Side-chain changes in an antibody Fv directed at a YhbY family RNA-binding protein

The target is a YhbY family RNA-binding protein from a Tissierellia bacterium, and the sequence used may represent one domain of it. The binder is an antibody Fv of 220 residues. All structures described here are models, and each verdict on whether a change strengthens, weakens or maintains binding comes from computation, not measurement.

Target sequence: MISGKDRSYLKGLAHNLQPLLHIGKNGLSESFYAEADKILDDHELVKFAILDAADLKAKPTANQVAEALEAEFIQAVGKKFVLYRRSRTLSAADRIRLP

Starting heavy-chain and light-chain sequences: VH: EVQLQESGPSLVKPSQTLSLTCSVTGDSVTSRSWSWIRKFPGNKLEYMGYISYSGSTYYHPSLKSRISITRDTSKNQYYLQLNSVTTEDTATYYCASSRGDVWGAGTTVTVSS VL: DIVLTQSPATLSVTPGDSVSLSCRASQSVQALLHWYQQKSHESPRLLIKYISARESGIPSRFSGSGSGTDFTLSINSVETEDFGMYFCQQIYIKSRTFGGGTKLEIK

The predicted pose of the binder on its target:
């Protein structure tokens, strides 16, 4: 679990993010996890959107995805959630610097 | 490149505490979640637990009263403690990233009088 | 807890054969199923993540399929380097249970 200061900083960065992944009627599919894993390595801080057709609740879904991807849960608001994971592929200069 | 190396005793007496160290090189111990896994005689794998990059832990319920996983960020290491061992704890112990993409070489621990 | 049952326990084949290894979960693990290879005297090696996503460096002769409770690892044209143990692992719940393994051995 990241510090409260780090979490607040990341919440601030996430405010204006657009969702990079959508969870639709196929739910948490193999293609979703494979793509989410890659996108977390590329961006570190990622907003997800749950479409109505998925019939999933935001907070339980966010926690399950975070556990599976070794990511930190940052926030869930409405049908969106934000995860953070330090990239294993980006250089230190390209990674988000936590306060 | 990330590398993991287990160290500790190869022989522990029943009722004692097994203590193992995993040394992490090529990355910070705080950058990932790290696991302990063991392989029993007969090729059965058991997931023992993890320490997340934030320091939160999970322990398998069958071990919860006996297991502790900790870390030392200054030494870039994480640790397994298993209390009150019996001969049934004889196994090869692995440290690994929790994603399973990096594993140590394993260390064989025999519990015997 | 979730039990993963792998079958067969042992599979004896000649290099060049194509094989399928089964993993069945006692309850749905959704897409959260990984496959590992472990050769004699080596550490486990991650082969396949999330049912079907090959880990970097894994040959294309390895593929995964399935859903929910029934999963398959396929090896198209087994090579001599492929003999060893194969394990499935669920990561759906925190216990992260492994299957009992399938030994792939030379006939």
């Amino acid at each position: 679990m990241i510090s409260g200061k780090d979490r607040s900083y990341l919440k601030g960065l996430a405010h204006n993010l657009q969702p990079l992944l959508h969870i639709g009627k196929n739910g948490l599919s193999e293609s979703f996890y494979a793509e989410a894993d890659k996108i977390l390595d590329d961006h570190e801080l990622v907003k997800f959107a749950i479409l109505d057709a998925a019939d999933l609740k935001a907070k339980p879904t966010a926690n399950q995805v975070a556990e599976a991807l070794e990511a930190e849960f940052i926030q869930a608001v409405g049908k969106k959630f934000v995860l953070y994971r330090r990239s294993r592929t980006l250089s230190a200069a390209d990674r988000i610097r936590l306060p | 490149e990330v590398q993991l190396q287990e160290s500790g005793p190869s022989l522990v007496k029943p009722s004692q505490t097994l203590s193992l160290t995993c040394s992490v090189t090529g990355d910070s111990v705080t950058s990932r979640s790290w696991s302990w896994i063991r392989k029993f005689p007969g090729n059965k794998l058991e997931y023992m637990g993890y320490i997340s990059y934030s320091g939160s832990t999970y322990y398998h319920p069958s071990l919860k009263s006996r297991i502790s996983i900790t870390r030392d960020t200054s030494k870039n290491q994480y640790y397994l403690q298993l209390n009150s061992v019996t001969t049934e704890d004889t196994a090869t112990y692995y440290c690994a990233s929790s994603r399973g993409d990096v594993w140590g070489a394993g260390t064989t621990v025999t519990v015997s009088s | 807890d979730i039990v993963l049952t792998q079958s067969p326990a042992t599979l004896s084949v000649t290099p060049g054969d194509s094989v399928s290894l089964s993993c069945r979960a006692s309850q749905s693990v959704q897409a959260l199923l990984h496959w590992y290879q472990q050769k004699s005297h080596e550490s486990p090696r991650l082969l396949i993540k999330y049912i079907s996503a090959r880990e970097s460096g894994i040959p294309s002769r390895f593929s995964g399929s399935g859903s929910g409770t029934d999963f398959t690892l396929s090896i198209n044209s087994v090579e001599t380097e492929d003999f060893g143990m194969y394990f499935c692992q669920q990561i759906y719940i925190k216990s992260r249970t492994f299957g009992g393994g399938t030994k792939l051995e030379i006939k």

Residues are numbered sequentially along each chain, not by an antibody numbering scheme. The site spans two parts of the target. The light chain faces a helical surface where Tyr33, Ala34, Ala68 and Leu69 lie among the acidic Glu30, Asp37 and Glu67. The heavy chain faces the target's N-terminus, Glu70, Glu72 and an arginine-rich strand and loop running from Tyr84 to Arg88. Each round is compared with the baseline, the best design up to that point.

Round 1 tests heavy-chain Ser54Thr in CDR-H2, where the serine rests against target Met1 and hydrogen-bonds to its backbone. The change is expected to leave affinity about the same, and it is not kept. Threonine still touches Met1 but loses the hydrogen bond, so any benefit of its extra methyl group may be cancelled.

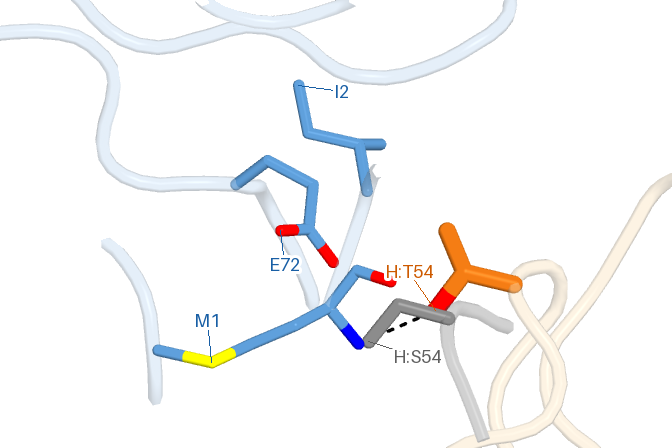
Heavy-chain Ser54Thr beside target Met1, Ile2 and Glu72, with the old side chain in gray, the new one in orange and target residues in blue. Here and below, any dashes link polar atoms that lie close in one sampled model; the text counts only contacts that most of the models share.

Round 2 makes light-chain Tyr50His in CDR-L2. The tyrosine lies across target Glu30, Tyr33, Ala34, Asp37 and Leu69. Affinity is expected to fall sharply, and the baseline stands. The variant cannot be placed reliably on the target, perhaps because the smaller, more polar imidazole covers this broad helical patch poorly.

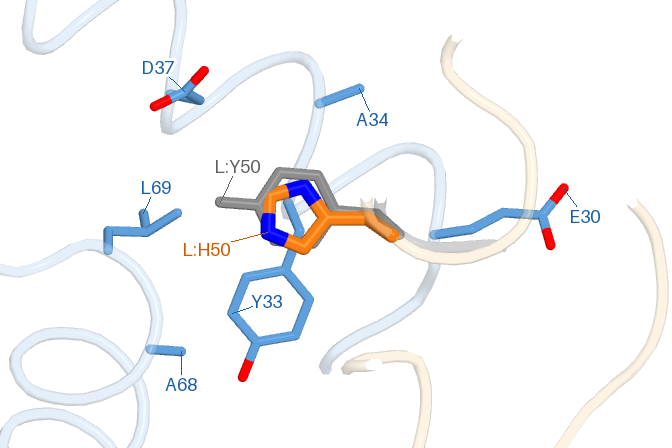
Light-chain Tyr50His with target Glu30, Tyr33, Ala34, Asp37, Ala68 and Leu69.

In round 3, heavy-chain Ser33Thr alters a CDR-H1 residue that only grazes target Glu70. Predicted affinity is essentially unchanged, and serine stays. Threonine makes the same marginal contact, suggesting that the methyl group is tolerated but finds nothing useful to meet.

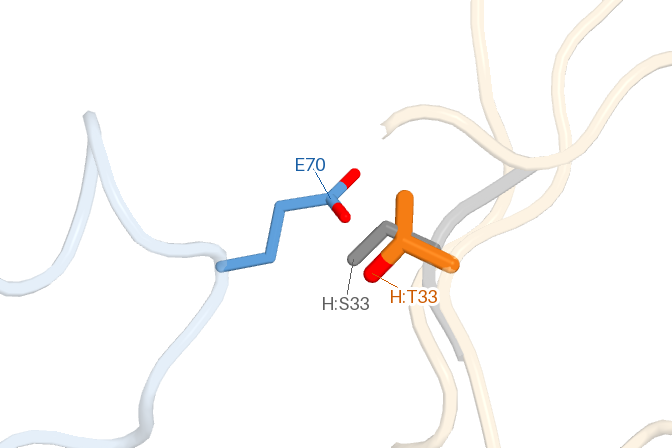
Heavy-chain Ser33Thr near target Glu70.

Round 4 introduces light-chain Ala31Ile in CDR-L1, where alanine sits against target Ser29, Glu30 and Tyr33. This is expected to reduce affinity greatly and is discarded. No dependable binding mode emerges. The alanine probably fits so closely against the start of the helix that a branched side chain has no room.

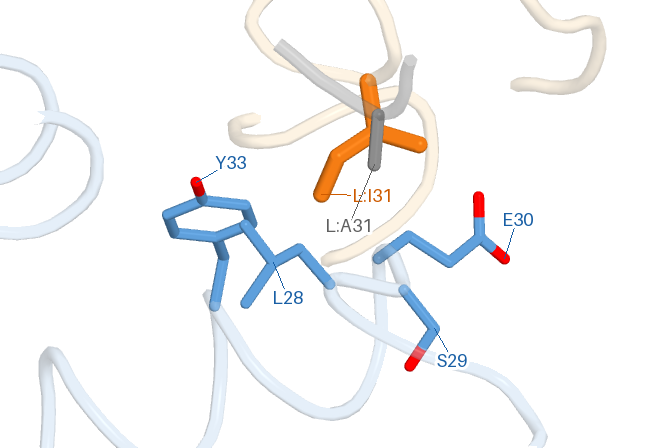
Light-chain Ala31Ile with target Leu28, Ser29, Glu30 and Tyr33.

Round 5 tries heavy-chain Ser56Asn, at a CDR-H2 position in slight contact with target Met1. Affinity is expected to be preserved, and the change is not adopted. Asparagine also just brushes Met1, as might be anticipated for an exchange of small polar residues at the rim.

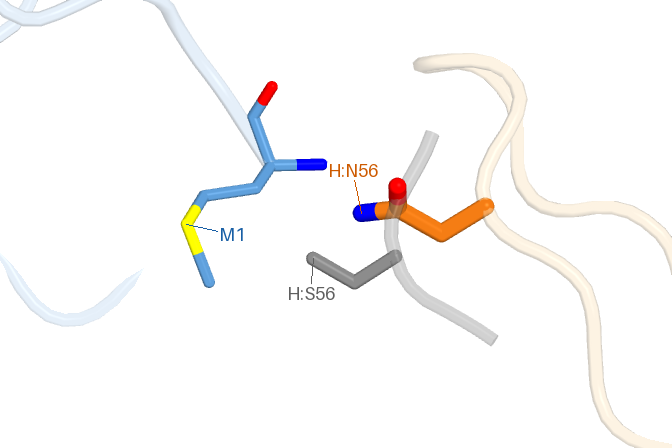
Heavy-chain Ser56Asn near target Met1.

Round 6 combines heavy-chain Ser31Ile/Tyr53Phe. Ser31 in CDR-H1 hardly reaches target Arg86, while Tyr53 in CDR-H2 contacts and hydrogen-bonds to target Glu72. The pair is expected to enhance affinity greatly and becomes the baseline. Ile31 now lies against target Arg86 and Arg95, and Phe53 against target Glu72, Tyr84, Arg85 and Arg86. New hydrogen bonds join heavy-chain Thr30 to target Arg86 and heavy-chain Ser54 to target Glu72. Arginine has a long aliphatic stem that can support nonpolar side chains, and losing the tyrosine hydroxyl may let the ring settle onto the strand. Neither change is tested alone, so the credit belongs to the pair.

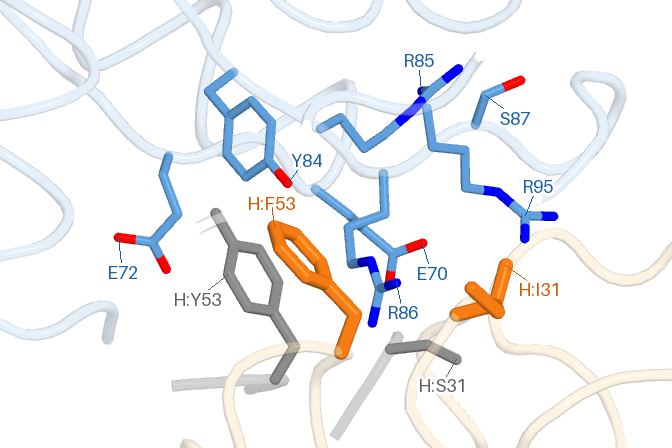
Heavy-chain Ser31Ile/Tyr53Phe with target Glu70, Glu72, Tyr84, Arg85, Arg86, Ser87 and Arg95.

Round 7 makes light-chain Ile51Val in CDR-L2, where isoleucine leans on target Glu30. Little difference in affinity is expected, and isoleucine is retained. Valine keeps the contact, so the additional carbon appears dispensable.

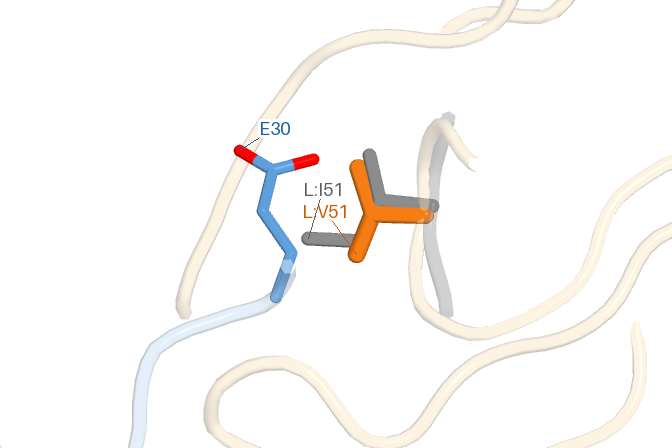
Light-chain Ile51Val beside target Glu30.

Round 8 returns to heavy-chain Ser54Thr. In the current baseline, the serine contacts target Met1 and hydrogen-bonds to both its backbone and target Glu72. This time the change is expected to enhance affinity, and it is carried forward. Threonine keeps the bond to Met1, gives up the one to Glu72, and nestles against Met1, Ile2 and Glu72. Elsewhere, heavy-chain Arg99 gains a salt bridge to target Asp41. The contrast with round 1 suggests that Ser31Ile/Tyr53Phe has repositioned the loop so that threonine's hydroxyl and methyl groups can both be used.

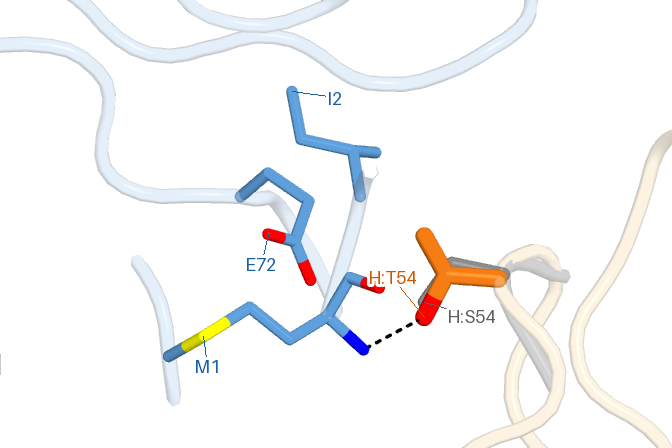
Heavy-chain Ser54Thr with target Met1, Ile2 and Glu72.

Round 9 pairs heavy-chain Tyr50Lys with light-chain Leu32Phe. The CDR-H2 tyrosine skims target Glu67, and the CDR-L1 leucine sits against target Tyr33 and Ala68. A large reduction in affinity is expected, and neither change is kept. The model yields no trustworthy complex. Phenylalanine may crowd the helices, or lysine may fail to replace the tyrosine ring, but this round cannot separate the two.

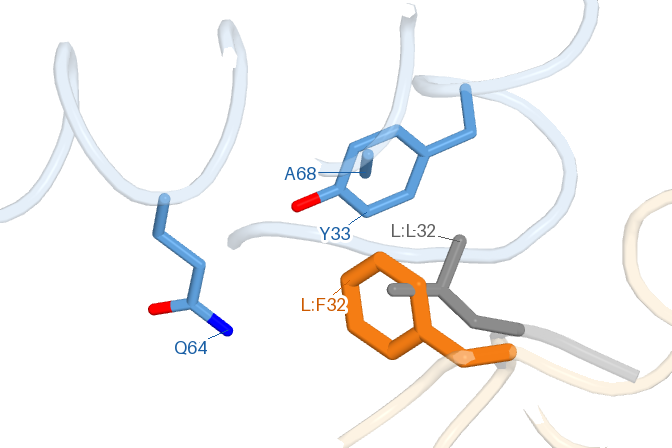
Light-chain Leu32Phe with target Tyr33, Gln64 and Ala68.

Round 10 joins heavy-chain Asp101Thr to light-chain Leu32Phe. Asp101 in CDR-H3 forms a salt bridge with target Arg88, and Leu32 contacts target Tyr33 and Ala68 as before. The combination is expected to reduce affinity severely and is dropped. The binding mode is again uncertain. Threonine cannot supply the charge that paired with Arg88, although suspicion also falls on the phenylalanine shared with round 9.

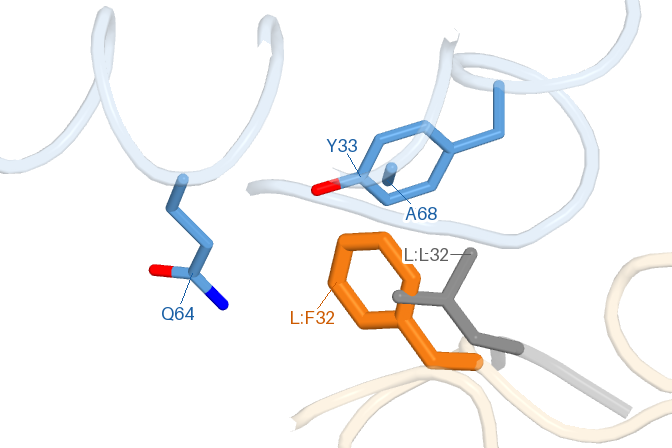
Light-chain Leu32Phe among target Tyr33, Gln64 and Ala68.

Round 11 tests heavy-chain Tyr58Ser, at a CDR-H2 position with no persistent target contact. The change is expected to enhance affinity and enters the baseline. Serine makes no steady contact either, while packing is lost between light-chain Lys94 and target Glu67 and between light-chain Arg96 and target Glu70. These contacts do not explain the gain, which may be indirect.

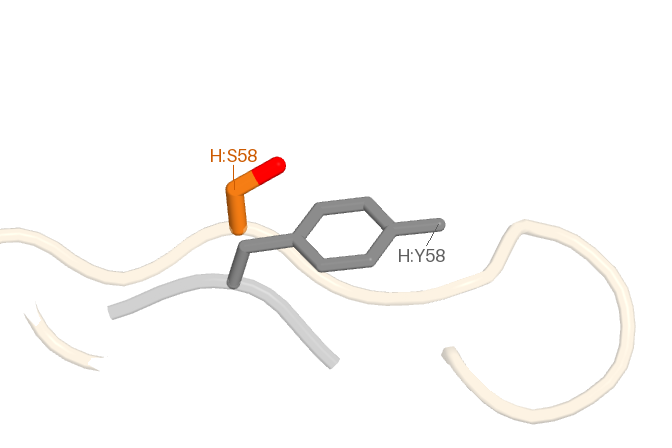
Heavy-chain Tyr58Ser, with no target residue close enough to be drawn.

Round 12 makes light-chain Tyr50His/Arg96Tyr. Tyr50 covers its helical patch and in this baseline also hydrogen-bonds to target Asp37, while Arg96 in CDR-L3 forms a salt bridge with target Glu70. Predicted affinity drops steeply, and the baseline is unchanged. No reliable placement is found. Tyr50His alone had this effect in round 2 and could account for it here, leaving the contribution of Arg96Tyr unknown.

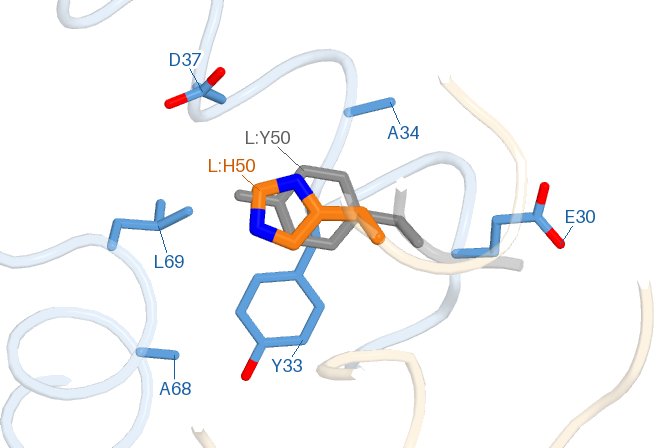
Light-chain Tyr50His against target Glu30, Tyr33, Ala34, Asp37, Ala68 and Leu69.

In round 13, heavy-chain Ser98His replaces a CDR-H3 serine that hydrogen-bonds to target Glu70. It is expected to reduce affinity greatly and is not retained. Histidine touches Glu70 without that bond. Heavy-chain Arg99 gains a backbone hydrogen bond to Glu70 but loses its salt bridge to target Asp41 and moves away from target Arg85, and heavy-chain Thr30 loses its hydrogen bond to target Arg86. The bulky ring seems to shift the heavy chain on the site.

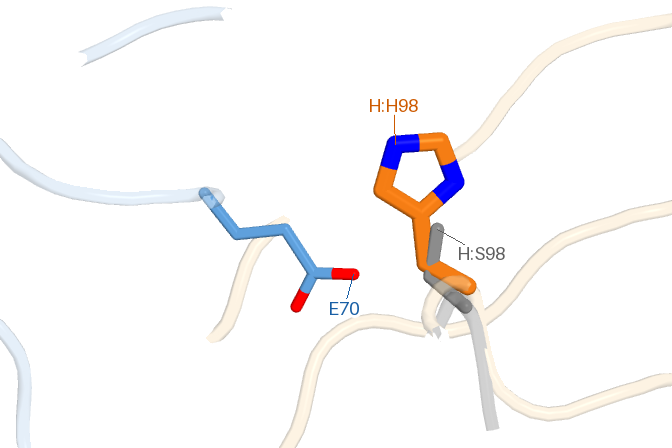
Heavy-chain Ser98His beside target Glu70.

Round 14 tries light-chain Tyr50Thr/Ser52Tyr in CDR-L2. Tyr50 spans target Glu30, Tyr33, Ala34, Asp37 and Leu69, and Ser52 hydrogen-bonds to Glu30. Much weaker binding is expected, so both are set aside. The model cannot settle on a complex. Threonine, like histidine, is probably too small to cover the patch, though replacing the short hydrogen-bonding serine may also contribute.

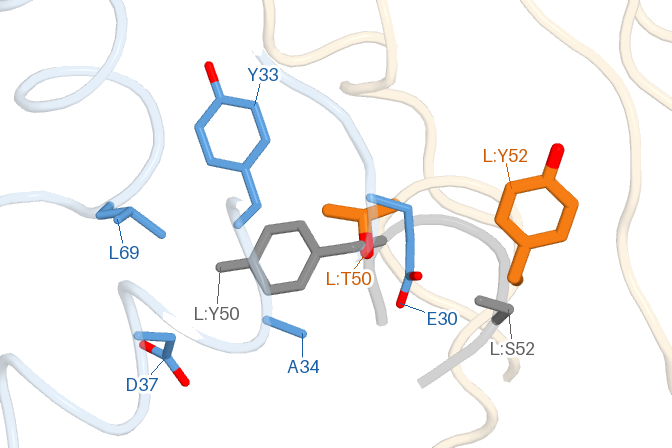
Light-chain Tyr50Thr/Ser52Tyr with target Glu30, Tyr33, Ala34, Asp37 and Leu69.

Round 15 tests light-chain Leu32Phe by itself, replacing the leucine that meets target Tyr33 and Ala68. The change is expected to reduce affinity greatly, and leucine stays. Once more there is no credible binding mode, which suggests that the space between the helices cannot take a rigid ring. This change could suffice to explain rounds 9 and 10, so those rounds say little about their heavy-chain changes.

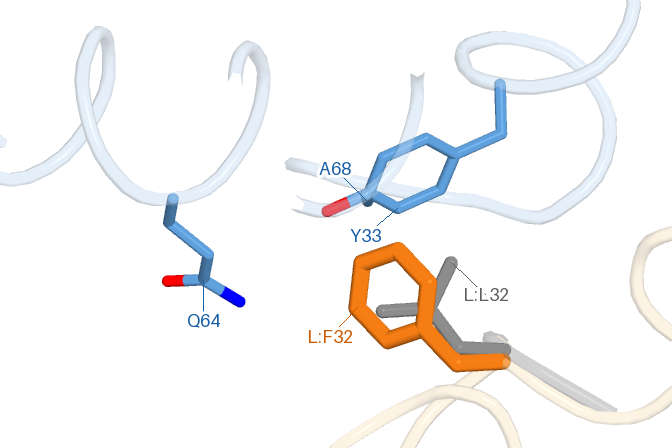
Light-chain Leu32Phe overlaid on the baseline's pose, with target Tyr33, Gln64 and Ala68.

Round 16 introduces light-chain Lys94Tyr in CDR-L3, where lysine now makes only glancing contact with target Glu67. A large loss of affinity is expected, and the change is rejected. Tyrosine is equally peripheral, and light-chain Arg96 regains packing on target Glu70. However, heavy-chain Arg99 moves away from target Arg85, and the salt bridges from Arg99 to target Asp41 and from heavy-chain Asp101 to target Arg88 disappear. The cost may lie in these distant losses, but the local contacts do not show how they arise.

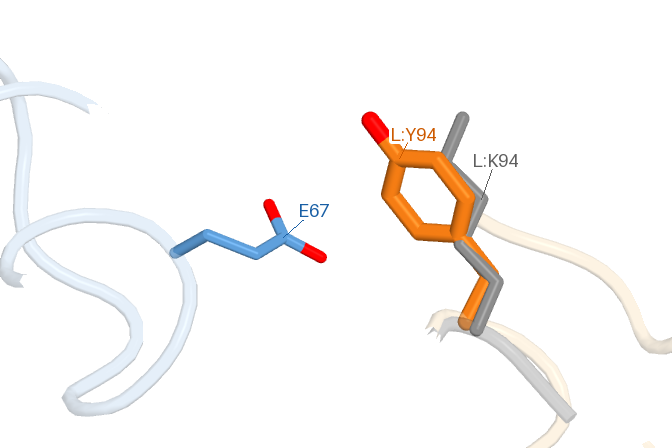
Light-chain Lys94Tyr near target Glu67.

Round 17 makes light-chain Arg96His, replacing the arginine that forms a salt bridge with target Glu70. Affinity is expected to stay about level, and arginine is kept. Histidine has no lasting target contact, implying that this salt bridge contributes little on balance.

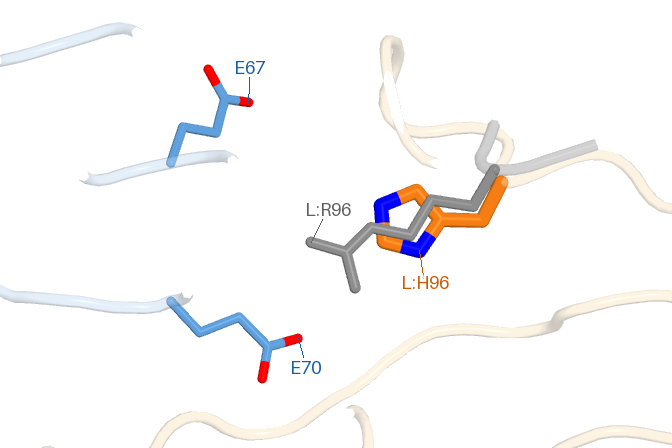
Light-chain Arg96His with target Glu67 and Glu70.

The best design is the baseline from round 11, carrying heavy-chain Ser31Ile/Tyr53Phe/Ser54Thr/Tyr58Ser and an unchanged light chain. Its interface is modelled with confidence, and it is expected to have much higher affinity than the starting Fv.

Final heavy-chain and light-chain sequences: VH: EVQLQESGPSLVKPSQTLSLTCSVTGDSVTIRSWSWIRKFPGNKLEYMGYISFTGSTSYHPSLKSRISITRDTSKNQYYLQLNSVTTEDTATYYCASSRGDVWGAGTTVTVSS VL: DIVLTQSPATLSVTPGDSVSLSCRASQSVQALLHWYQQKSHESPRLLIKYISARESGIPSRFSGSGSGTDFTLSINSVETEDFGMYFCQQIYIKSRTFGGGTKLEIK

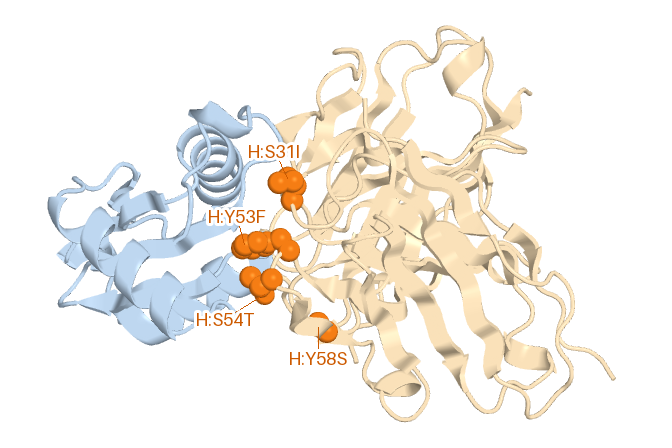
The whole final complex, with the target in pale blue, the binder in pale orange and side chains that differ from the start as orange spheres.

On the target's helical surface, the predictions favor a close fit from the light chain: a small alanine at 31, leucine at 32 and a broad tyrosine ring at 50. They disfavor added bulk at the first two and smaller side chains at the third. Light-chain position 94 fares better with lysine than tyrosine, whereas valine at 51 and histidine at 96 are tolerated.

From the heavy chain, the predictions favor nonpolar Ile31 and Phe53 together against the target's Tyr84 to Arg86 stretch and Arg95. With those in place, they favor threonine at 54 against the target's N-terminus, and serine over tyrosine at 58 for reasons that remain unclear. Heavy-chain position 98 is best kept as a small hydrogen-bonding partner for target Glu70. The favored model also pairs heavy-chain Arg99 with target Asp37 and Asp41, and heavy-chain Asp101 with target Arg88. Neither residue is changed in isolation, but changes elsewhere that break the links to Asp41 or Arg88 accompany much lower predicted affinity and are best avoided.